# A nanobody against an SCP2 sterol-binding domain

The starting design is a nanobody that lays its CDR3 along a strand of its target, an SCP2 sterol-binding domain-containing protein from Actinomycetota. All structures and binding effects described here are computed, and none has been tested experimentally.

Target: MTTGTSERRRSPAAAFFDDLAGRGCEPLLKNVSGTIRFDLDDGGRVEHWSVSIDEGDVAVSHSRARADAVIRLAKSTFEGMIGGRVNAMAATLRGELVAEGDLSLMTMFQRVFPGPAGT

Starting nanobody: QVQLVESGGGLVQAGGSLRLSCAASGSISSIDAMGWYRQAPGKQREVVATSYSEGNTNYADSVKGRFTISRDNDKNTVDLQMNNLKPEDTADYYCRAVIEGDDYYDEAYWGQGTQVTVSS

Predicted structure:
Amino acid sequence: MTTGTSERRRSPAAAFFDDLAGRGCEPLLKNVSGTIRFDLDDGGRVEHWSVSIDEGDVAVSHSRARADAVIRLAKSTFEGMIGGRVNAMAATLRGELVAEGDLSLMTMFQRVFPGPAGT
Amino acid sequence: QVQLVESGGGLVQAGGSLRLSCAASGSISSIDAMGWYRQAPGKQREVVATSYSEGNTNYADSVKGRFTISRDNDKNTVDLQMNNLKPEDTADYYCRAVIEGDDYYDEAYWGQGTQVTVSS
């Protein structure tokens, strides 16, 4: 197995998804339904995070099953996005994020990320 | 228990072409992605091109229009056709495969690398 130093189960990405699942209903996603899978790549492995949304009711799993949208990116880039250091749209335009499927679902989900870190 | 072997590197003059090939062997369940990365001396490794099992591909901006990735799922191989090579393409080129694992993780495997040198 190719390895580098890795975070245990407390990585910022894992904390984000655990927090999202713990909310149950997310008001920012009230009129959103669908499934988004995030594939987070740290070089040695790819983590799957599947987010199922039913009119704002959020469930999170590690399923690799097909989703309405699949977003692939470096784990460090994702952690920059949830920390407000990386703008998701800018990362997409720079080719740092590979997205396929339902683009409107992806756009609506962005609501849960912090705004741009411009100040 | 997956091994990747690259071939096809070498010395070529600017404007020339090379074709890299990579074969995956071992206990292979399902390959989600195969691709090529490169690392020039003193620089960080960067993605060159990736072919995903869904059929889509992704290329670094610096190689679009010049490089073409192709994949043979029956042979578990991925090739990189590199045309109109430039001195800045000089690097060690690495094959990478992402193999489906359990529900939590897929595992990434790397080849040993093949050197491409483009002379002016």
């Amino acid at each position: 197995m190719t390895t580098g130093t890795s975070e245990r189960r407390r990585s910022p990405a894992a904390a984000f998804f655990d927090d999202l699942a713990g909310r149950g209903c997310e008001p920012l996603l009230k009129n959103v339904s669908g499934t988004i899978r995030f594939d987070l790549d740290d070089g040695g492995r790819v983590e799957h995070w599947s987010v199922s949304i039913d009119e704002g009711d959020v469930a999170v799993s590690h399923s690799r099953a097909r989703a309405d949208a699949v977003i692939r990116l470096a784990k460090s880039t994702f952690e920059g996005m949830i920390g407000g250091r990386v703008n998701a749209m800018a990362a997409t335009l720079r080719g740092e994020l590979v997205a396929e499927g339902d683009l409107s679902l992806m756009t609506m989900f962005q609501r849960v990320f912090p705004g741009p870190a411009g100040t | 228990q997956v091994q990747l072997v690259e071939s096809g590197g070498g010395l070529v003059q600017a404007g020339g072409s090379l074709r890299l090939s990579c074969a995956a062997s071992g206990s292979i369940s399902s390959i989600d992605a195969m691709g090529w990365y490169r690392q020039a001396p003193g620089k960080q490794r960067e993605v060159v091109a990736t072919s995903y099992s869904e059929g889509n591909t992704n290329y670094a901006d610096s190689v679009k229009g010049r490089f073409t990735i192709s994949r043979d799922n029956d042979k578990n191989t991925v090739d990189l056709q590199m045309n109109n090579l430039k001195p800045e393409d000089t690097a060690d080129y690495y094959c990478r495969a992402v193999i489906e694992g359990d529900d939590y993780y897929d595992e990434a495997y790397w080849g040993q690398g093949t050197q491409v040198t483009v002379s002016s």

Numbering runs sequentially along each chain, without an antibody scheme. In CDR3, Asp106 and Ala108 pair backbone to backbone with target Val46 and Gly44, while Arg96 forms a salt bridge with target Asp41. At a second patch, CDR1 and CDR2 gather around target Arg72, with CDR2 also reaching target Val98 and Glu100. Residues belong to the nanobody unless identified as the target's.

## CDR3 and its supporting contacts

The first candidate, S30R+D102S, changes two residues without steady target contacts. It is predicted to be beneficial and becomes the working design. Ser102 gains a backbone hydrogen bond with target Arg64 while Arg30 stays unengaged, though neither mutation is tested alone.

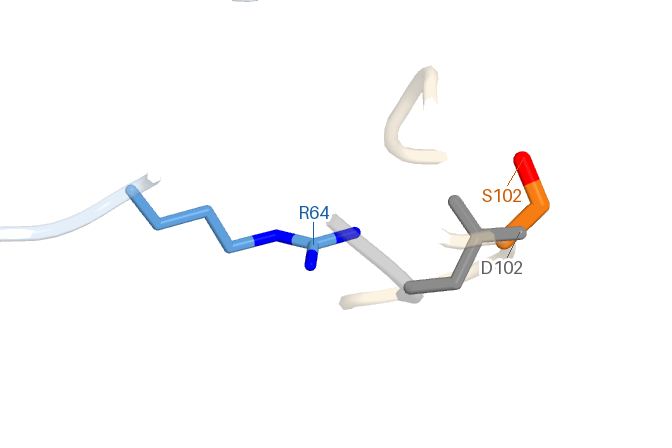
D102S beside target Arg64, with the old side chain gray, the new one orange and target residues blue. Here and below, any dashes link polar atoms that lie close in one sampled model; some don't hold up in repeat predictions, and the text doesn't count them.

Y52M+D106T+E107Q alters Tyr52, which rests on target Arg72, and Asp106 and Glu107, which form salt bridges with target Arg64 and Arg45. It is predicted to destabilize the complex severely. No reliable binding arrangement emerges, plausibly because neutral side chains complement those arginines poorly.

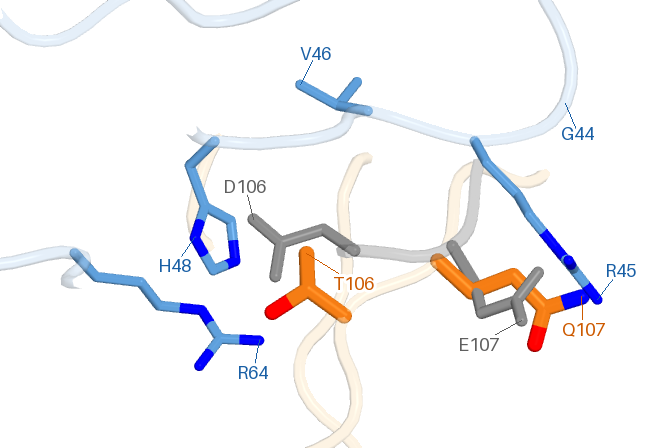
D106T+E107Q overlaid on the earlier pose, with target Gly44, Arg45, Val46, His48 and Arg64.

R96L+Y104M+D106N replaces the charged partners of target Asp41 and Arg64, plus the ring lying against target His62. A much weaker binder is expected. The nanobody cannot be placed with certainty, and the missing charges are a likely cause.

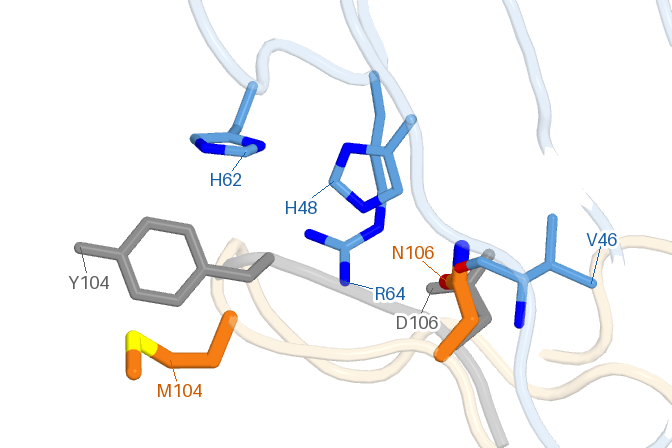
D106N+Y104M overlaid on the earlier pose, with target Val46, His48, His62 and Arg64.

N56S+E107D shortens Asn56, hydrogen-bonded to target Glu100, and Glu107, paired with target Arg45. The pair is predicted to be strongly deleterious. The binding mode becomes uncertain although charge is preserved, suggesting that reach matters at one or both positions.

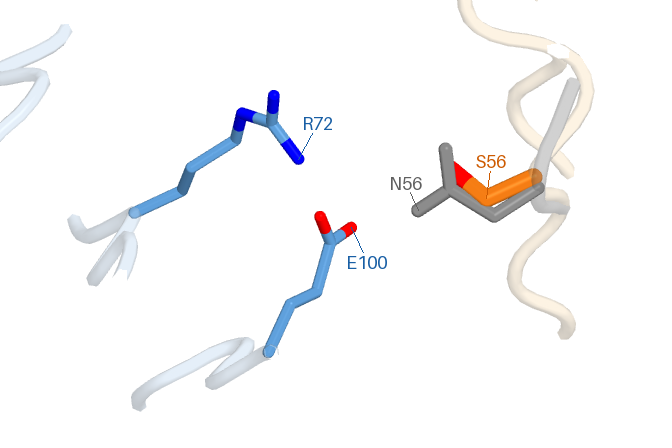
N56S overlaid on the earlier pose, with target Arg72 and Glu100.

In Y52G+E54A+A108K, the original tyrosine contacts target Arg72, the glutamate bridges target Arg37 and Arg72, and the alanine sits against target Gly44. This candidate is expected to bind far more weakly. With no dependable complex to inspect, lost ring packing and crowding by lysine both remain possible.

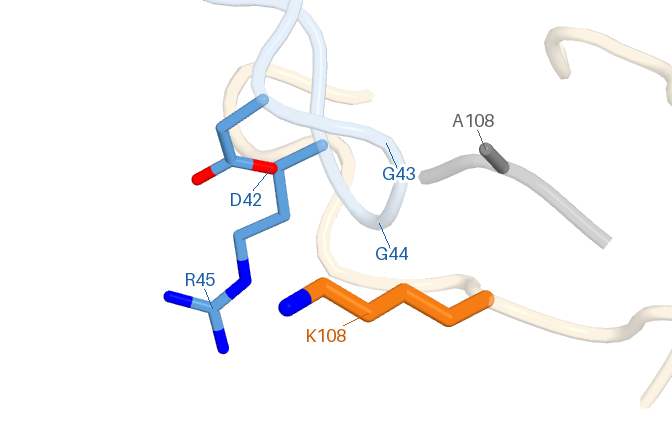
A108K overlaid on the earlier pose, with target Asp42, Gly43, Gly44 and Arg45.

R96N+Y105L+A108Y changes the partners of target Asp41 and Gly44, along with Tyr105, which lies across target Arg45 and Glu47. A large destabilization is predicted. The nanobody finds no settled position, perhaps because the target loop loses its charge partner while meeting extra bulk.

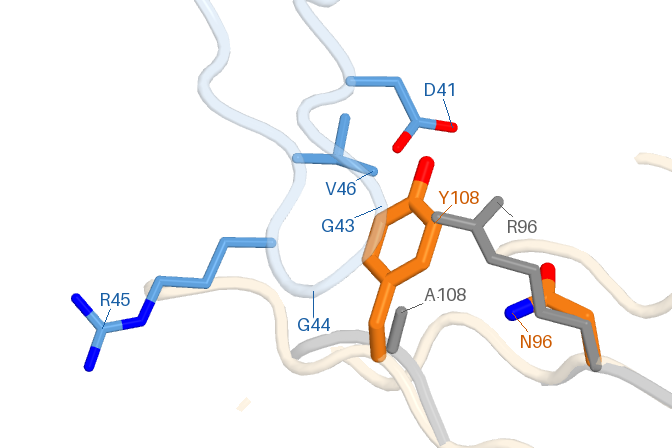
A108Y+R96N overlaid on the earlier pose, with target Asp41, Gly43, Gly44, Arg45 and Val46.

R96H+S102R+Y104F involves the residues contacting target Asp41, Arg64 and His62, respectively. It is predicted to be highly deleterious, and its placement is unresolved. Histidine, shorter and mostly neutral, probably substitutes poorly for arginine, and Arg102 may repel target Arg64.

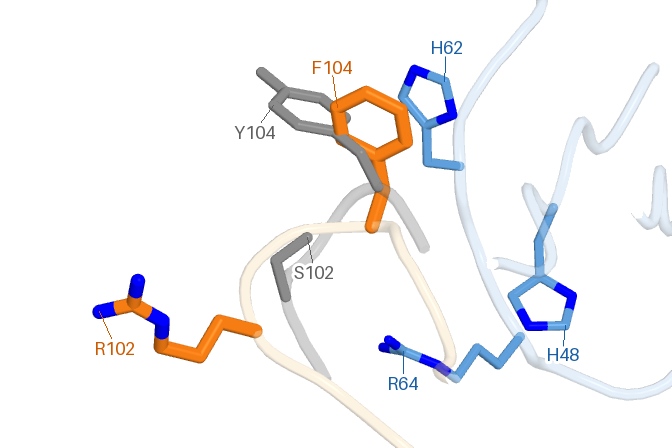
Y104F+S102R with target His48, His62 and Arg64.

D103N+Y104F neutralizes an aspartate that grazes target His62 and Arg64, and removes the hydroxyl from the ring on target His62. A weaker binder is expected. Phe104 keeps its packing and gains backbone pairing with target His48, while Asn103 stays peripheral, so the contacts do not explain the decline.

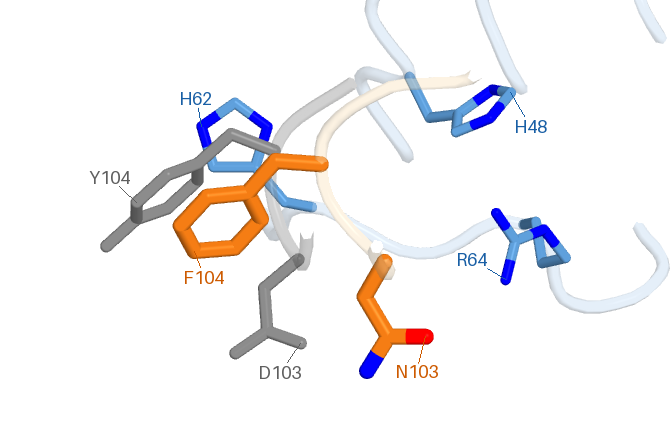
Y104F+D103N with target His48, His62 and Arg64.

## CDR2 around target Arg72 and Glu100

E54S replaces the glutamate that forms salt bridges with target Arg37 and Arg72. The mutation is predicted to stabilize the complex and is carried forward. Ser54 hydrogen-bonds to target Glu100, against which Asn56 now packs. A small neutral donor probably suits this acidic neighbor better than another carboxylate does.

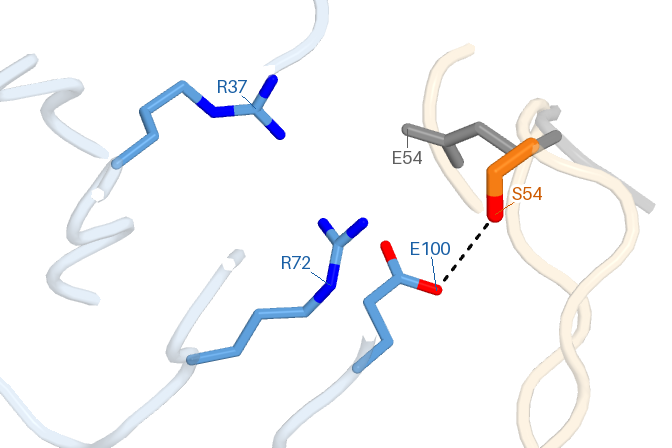
E54S with target Arg37, Arg72 and Glu100.

A33Q+N56V+N58H changes an alanine with no steady contact and the asparagines lying on target Glu100 and Val98. Expected to be a stronger binder, it becomes the working design. Val56 and His58 keep that packing, although position 56 gives up its hydrogen bond, and Gln33 brushes target Val46. Better shape matching is possible, but the credit cannot be divided.

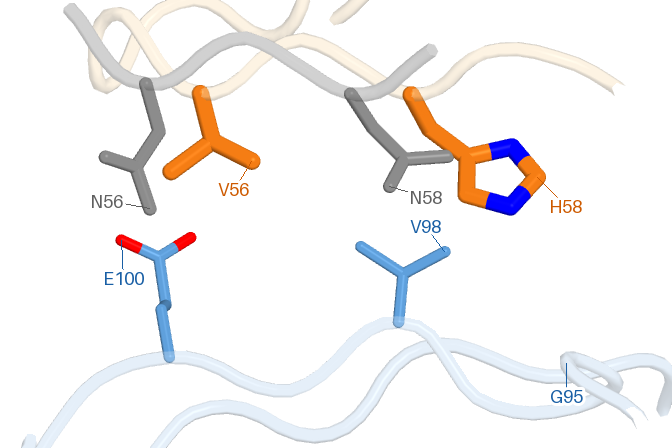
N56V+N58H with target Gly95, Val98 and Glu100.

Y52D+R96S exchanges the ring now covering target Arg72 and Val98, and the arginine holding target Asp41 and Gly43. The complex is predicted to be greatly destabilized. No convincing arrangement remains, perhaps because both patches lose support at once.

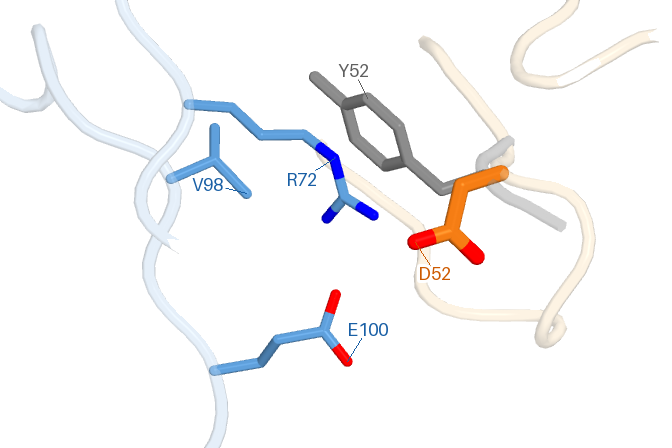
Y52D overlaid on the earlier pose, with target Arg72, Val98 and Glu100.

## The arginines across both patches

Y52D+E100L+D106N combines the same ring replacement with changes to Glu100 and Asp106, both touching target Arg64. A far weaker binder is expected, without a well-defined position on the target. Lost aromatic packing and reduced negative charge around that arginine could each contribute.

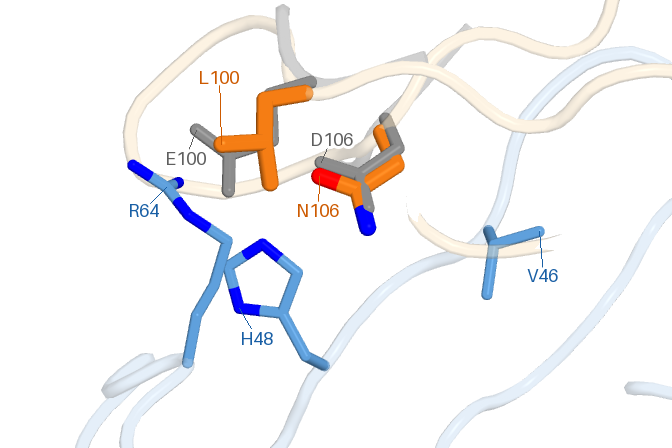
D106N+E100L with target Val46, His48 and Arg64.

S54T+E107D modifies the hydrogen-bond partner of target Glu100 and the glutamate that packs and pairs with target Arg45. It is predicted to be strongly deleterious. The polar interactions survive, but Asp107 no longer packs along the arginine. This echoes the earlier candidate containing E107D, though neither isolates it and the contacts hardly explain so large an effect.

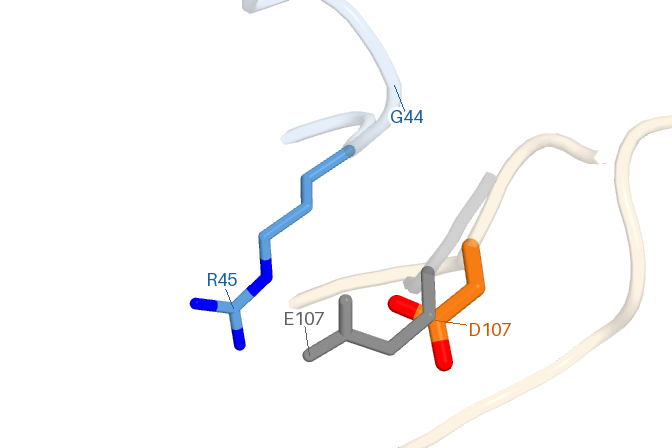
E107D with target Gly44 and Arg45.

S54L+Y105L places leucines where hydroxyls bond to target Glu100 and Arg45. Marked destabilization is predicted. Leu54 makes no lasting contact, and Leu105 keeps target Glu47 but releases target Arg45. New backbone bonds at positions 103 and 104 apparently cannot compensate.

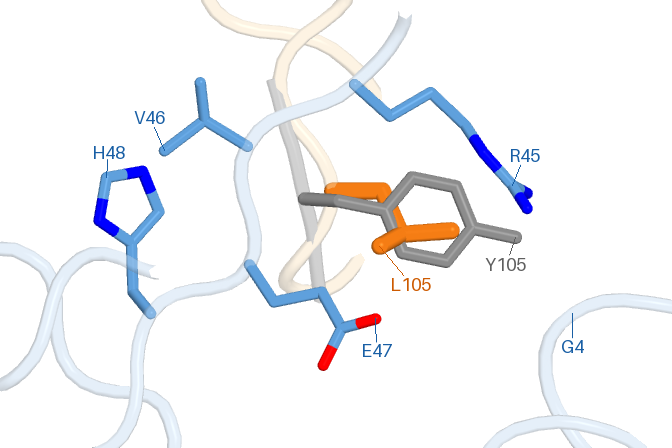
Y105L with target Gly4, Arg45, Val46, Glu47 and His48.

V98A trims the nanobody valine that rests on target Val46. This candidate is expected to be a much weaker binder. Its placement becomes unreliable, suggesting that this version of CDR3 depends on the valine's hydrophobic support.

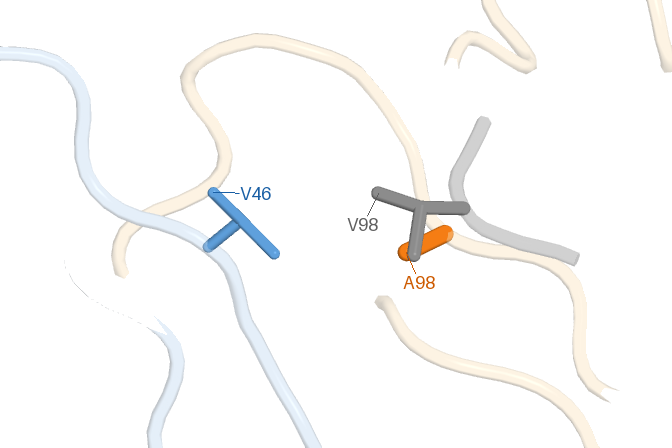
V98A overlaid on the earlier pose, with target Val46.

D32S+Y52S removes a negative charge near target Asp39 and the ring over target Arg72 and Val98. The combination is predicted to be very deleterious. Ser32 has no steady partner, Ser52 only skims the surface, and Asp106 loses its hydrogen bond to target His48. Lost packing may outweigh any relief of repulsion.

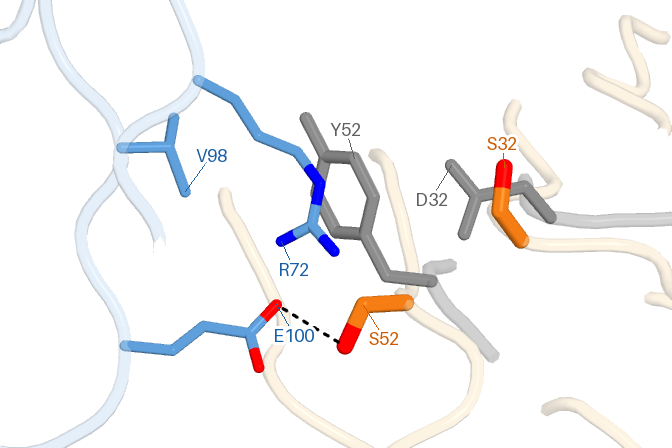
Y52S+D32S with target Arg72, Val98 and Glu100.

## The CDR3 tip near target His48 and His62

V98A+G101I+D103T changes the valine on target Val46 and two residues that lightly touch target Arg64. It is predicted to stabilize the complex and becomes the working design. Thr103 and Tyr104 gain backbone hydrogen bonds with target His48, while some contacts with target Arg64 and Glu47 disappear. Ala98 only grazes target Val46, and Ile101 has no steady partner. Since V98A alone is predicted to be strongly deleterious, one or both companions must compensate, perhaps by reshaping the loop.

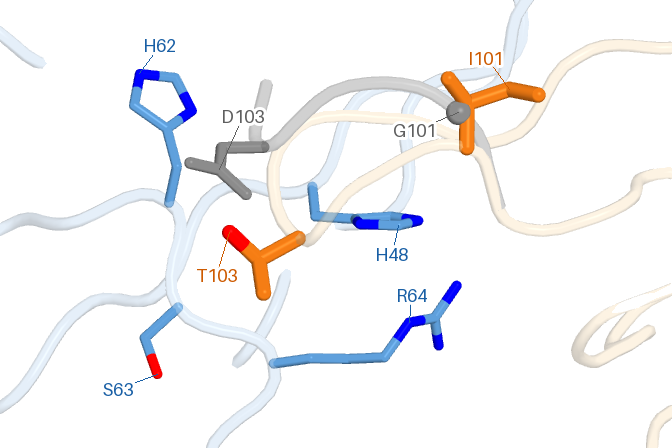
D103T+G101I with target His48, His62, Ser63 and Arg64.

S54Y+S102T+Y104V alters the serine bonded to target Glu100, a serine brushing target His48 and the ring on target His62. Much weaker binding is expected. The nanobody shifts, with Tyr54 landing on target Ala65 and Arg66, and Tyr52 leaving target Arg72 and Val98. Bulk at position 54 may contribute to the displacement.

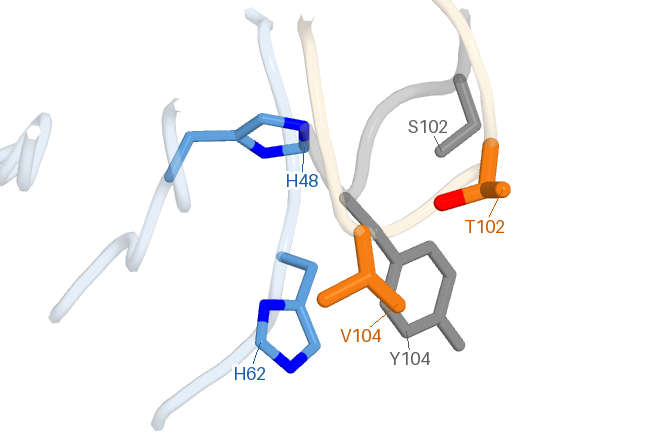
Y104V+S102T with target His48 and His62.

R96G+Y104W+Y105F changes the arginine on target Asp41 and Gly43 and the tyrosines on target His62 and Arg45. It is predicted to destabilize the complex substantially. Both rings still pack, but Gly96 is disengaged, Phe105 cannot hydrogen-bond to target Arg45, and Thr103 loses its bond with target His48. These polar losses are the likely cost.

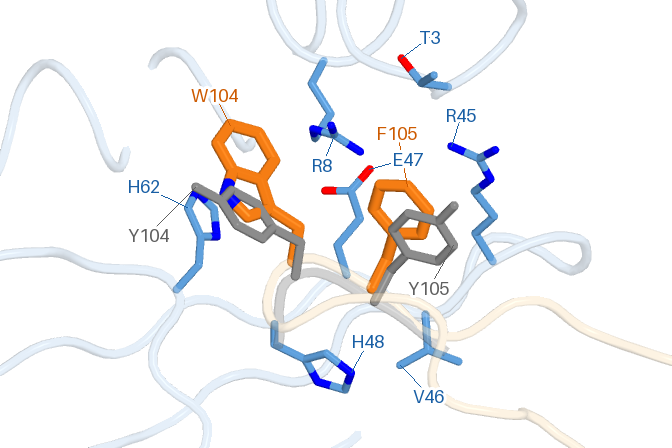
Y104W+Y105F with target Thr3, Arg8, Arg45, Val46, Glu47, His48 and His62.

## The whole interface

The best design carries S30R+A33Q+E54S+N56V+N58H+V98A+G101I+D102S+D103T and is expected to be a far stronger binder than the starting nanobody.

Its sequence: QVQLVESGGGLVQAGGSLRLSCAASGSISRIDQMGWYRQAPGKQREVVATSYSSGVTHYADSVKGRFTISRDNDKNTVDLQMNNLKPEDTADYYCRAAIEISTYYDEAYWGQGTQVTVSS

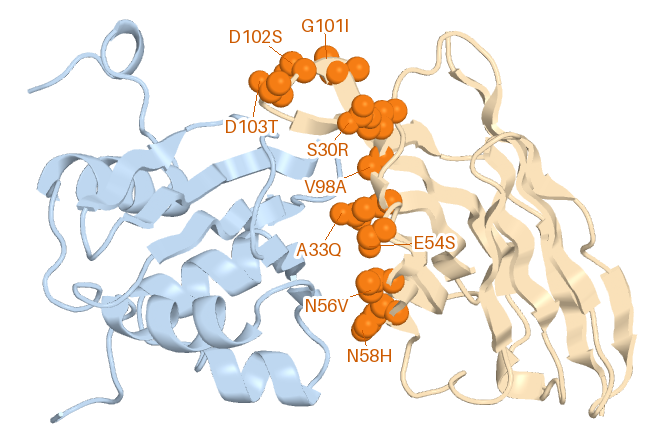
The final complex, with the target pale blue, the nanobody pale orange and side chains that differ from the start as orange spheres.

The predictions favor a CDR3 whose backbone pairs with target Gly44, Val46 and His48, with a small Ala108 and matching charges alongside: Arg96 for target Asp41, Glu100 and Asp106 for target Arg64, and probably the longer acid, Glu107, near target Arg45. They also favor tyrosines at 52, 104 and 105, lying on target Arg72, His62 and Arg45. Near target Glu100, the preferred residue is the small, neutral donor Ser54, with Val56 and His58 packing nearby.

The changes to avoid appear to be removing those charges or rings, enlarging position 54 or 108, and trimming position 98 without accompanying changes at the loop tip. Most of this evidence comes from combined mutations, so it supports the overall pattern more firmly than any single position.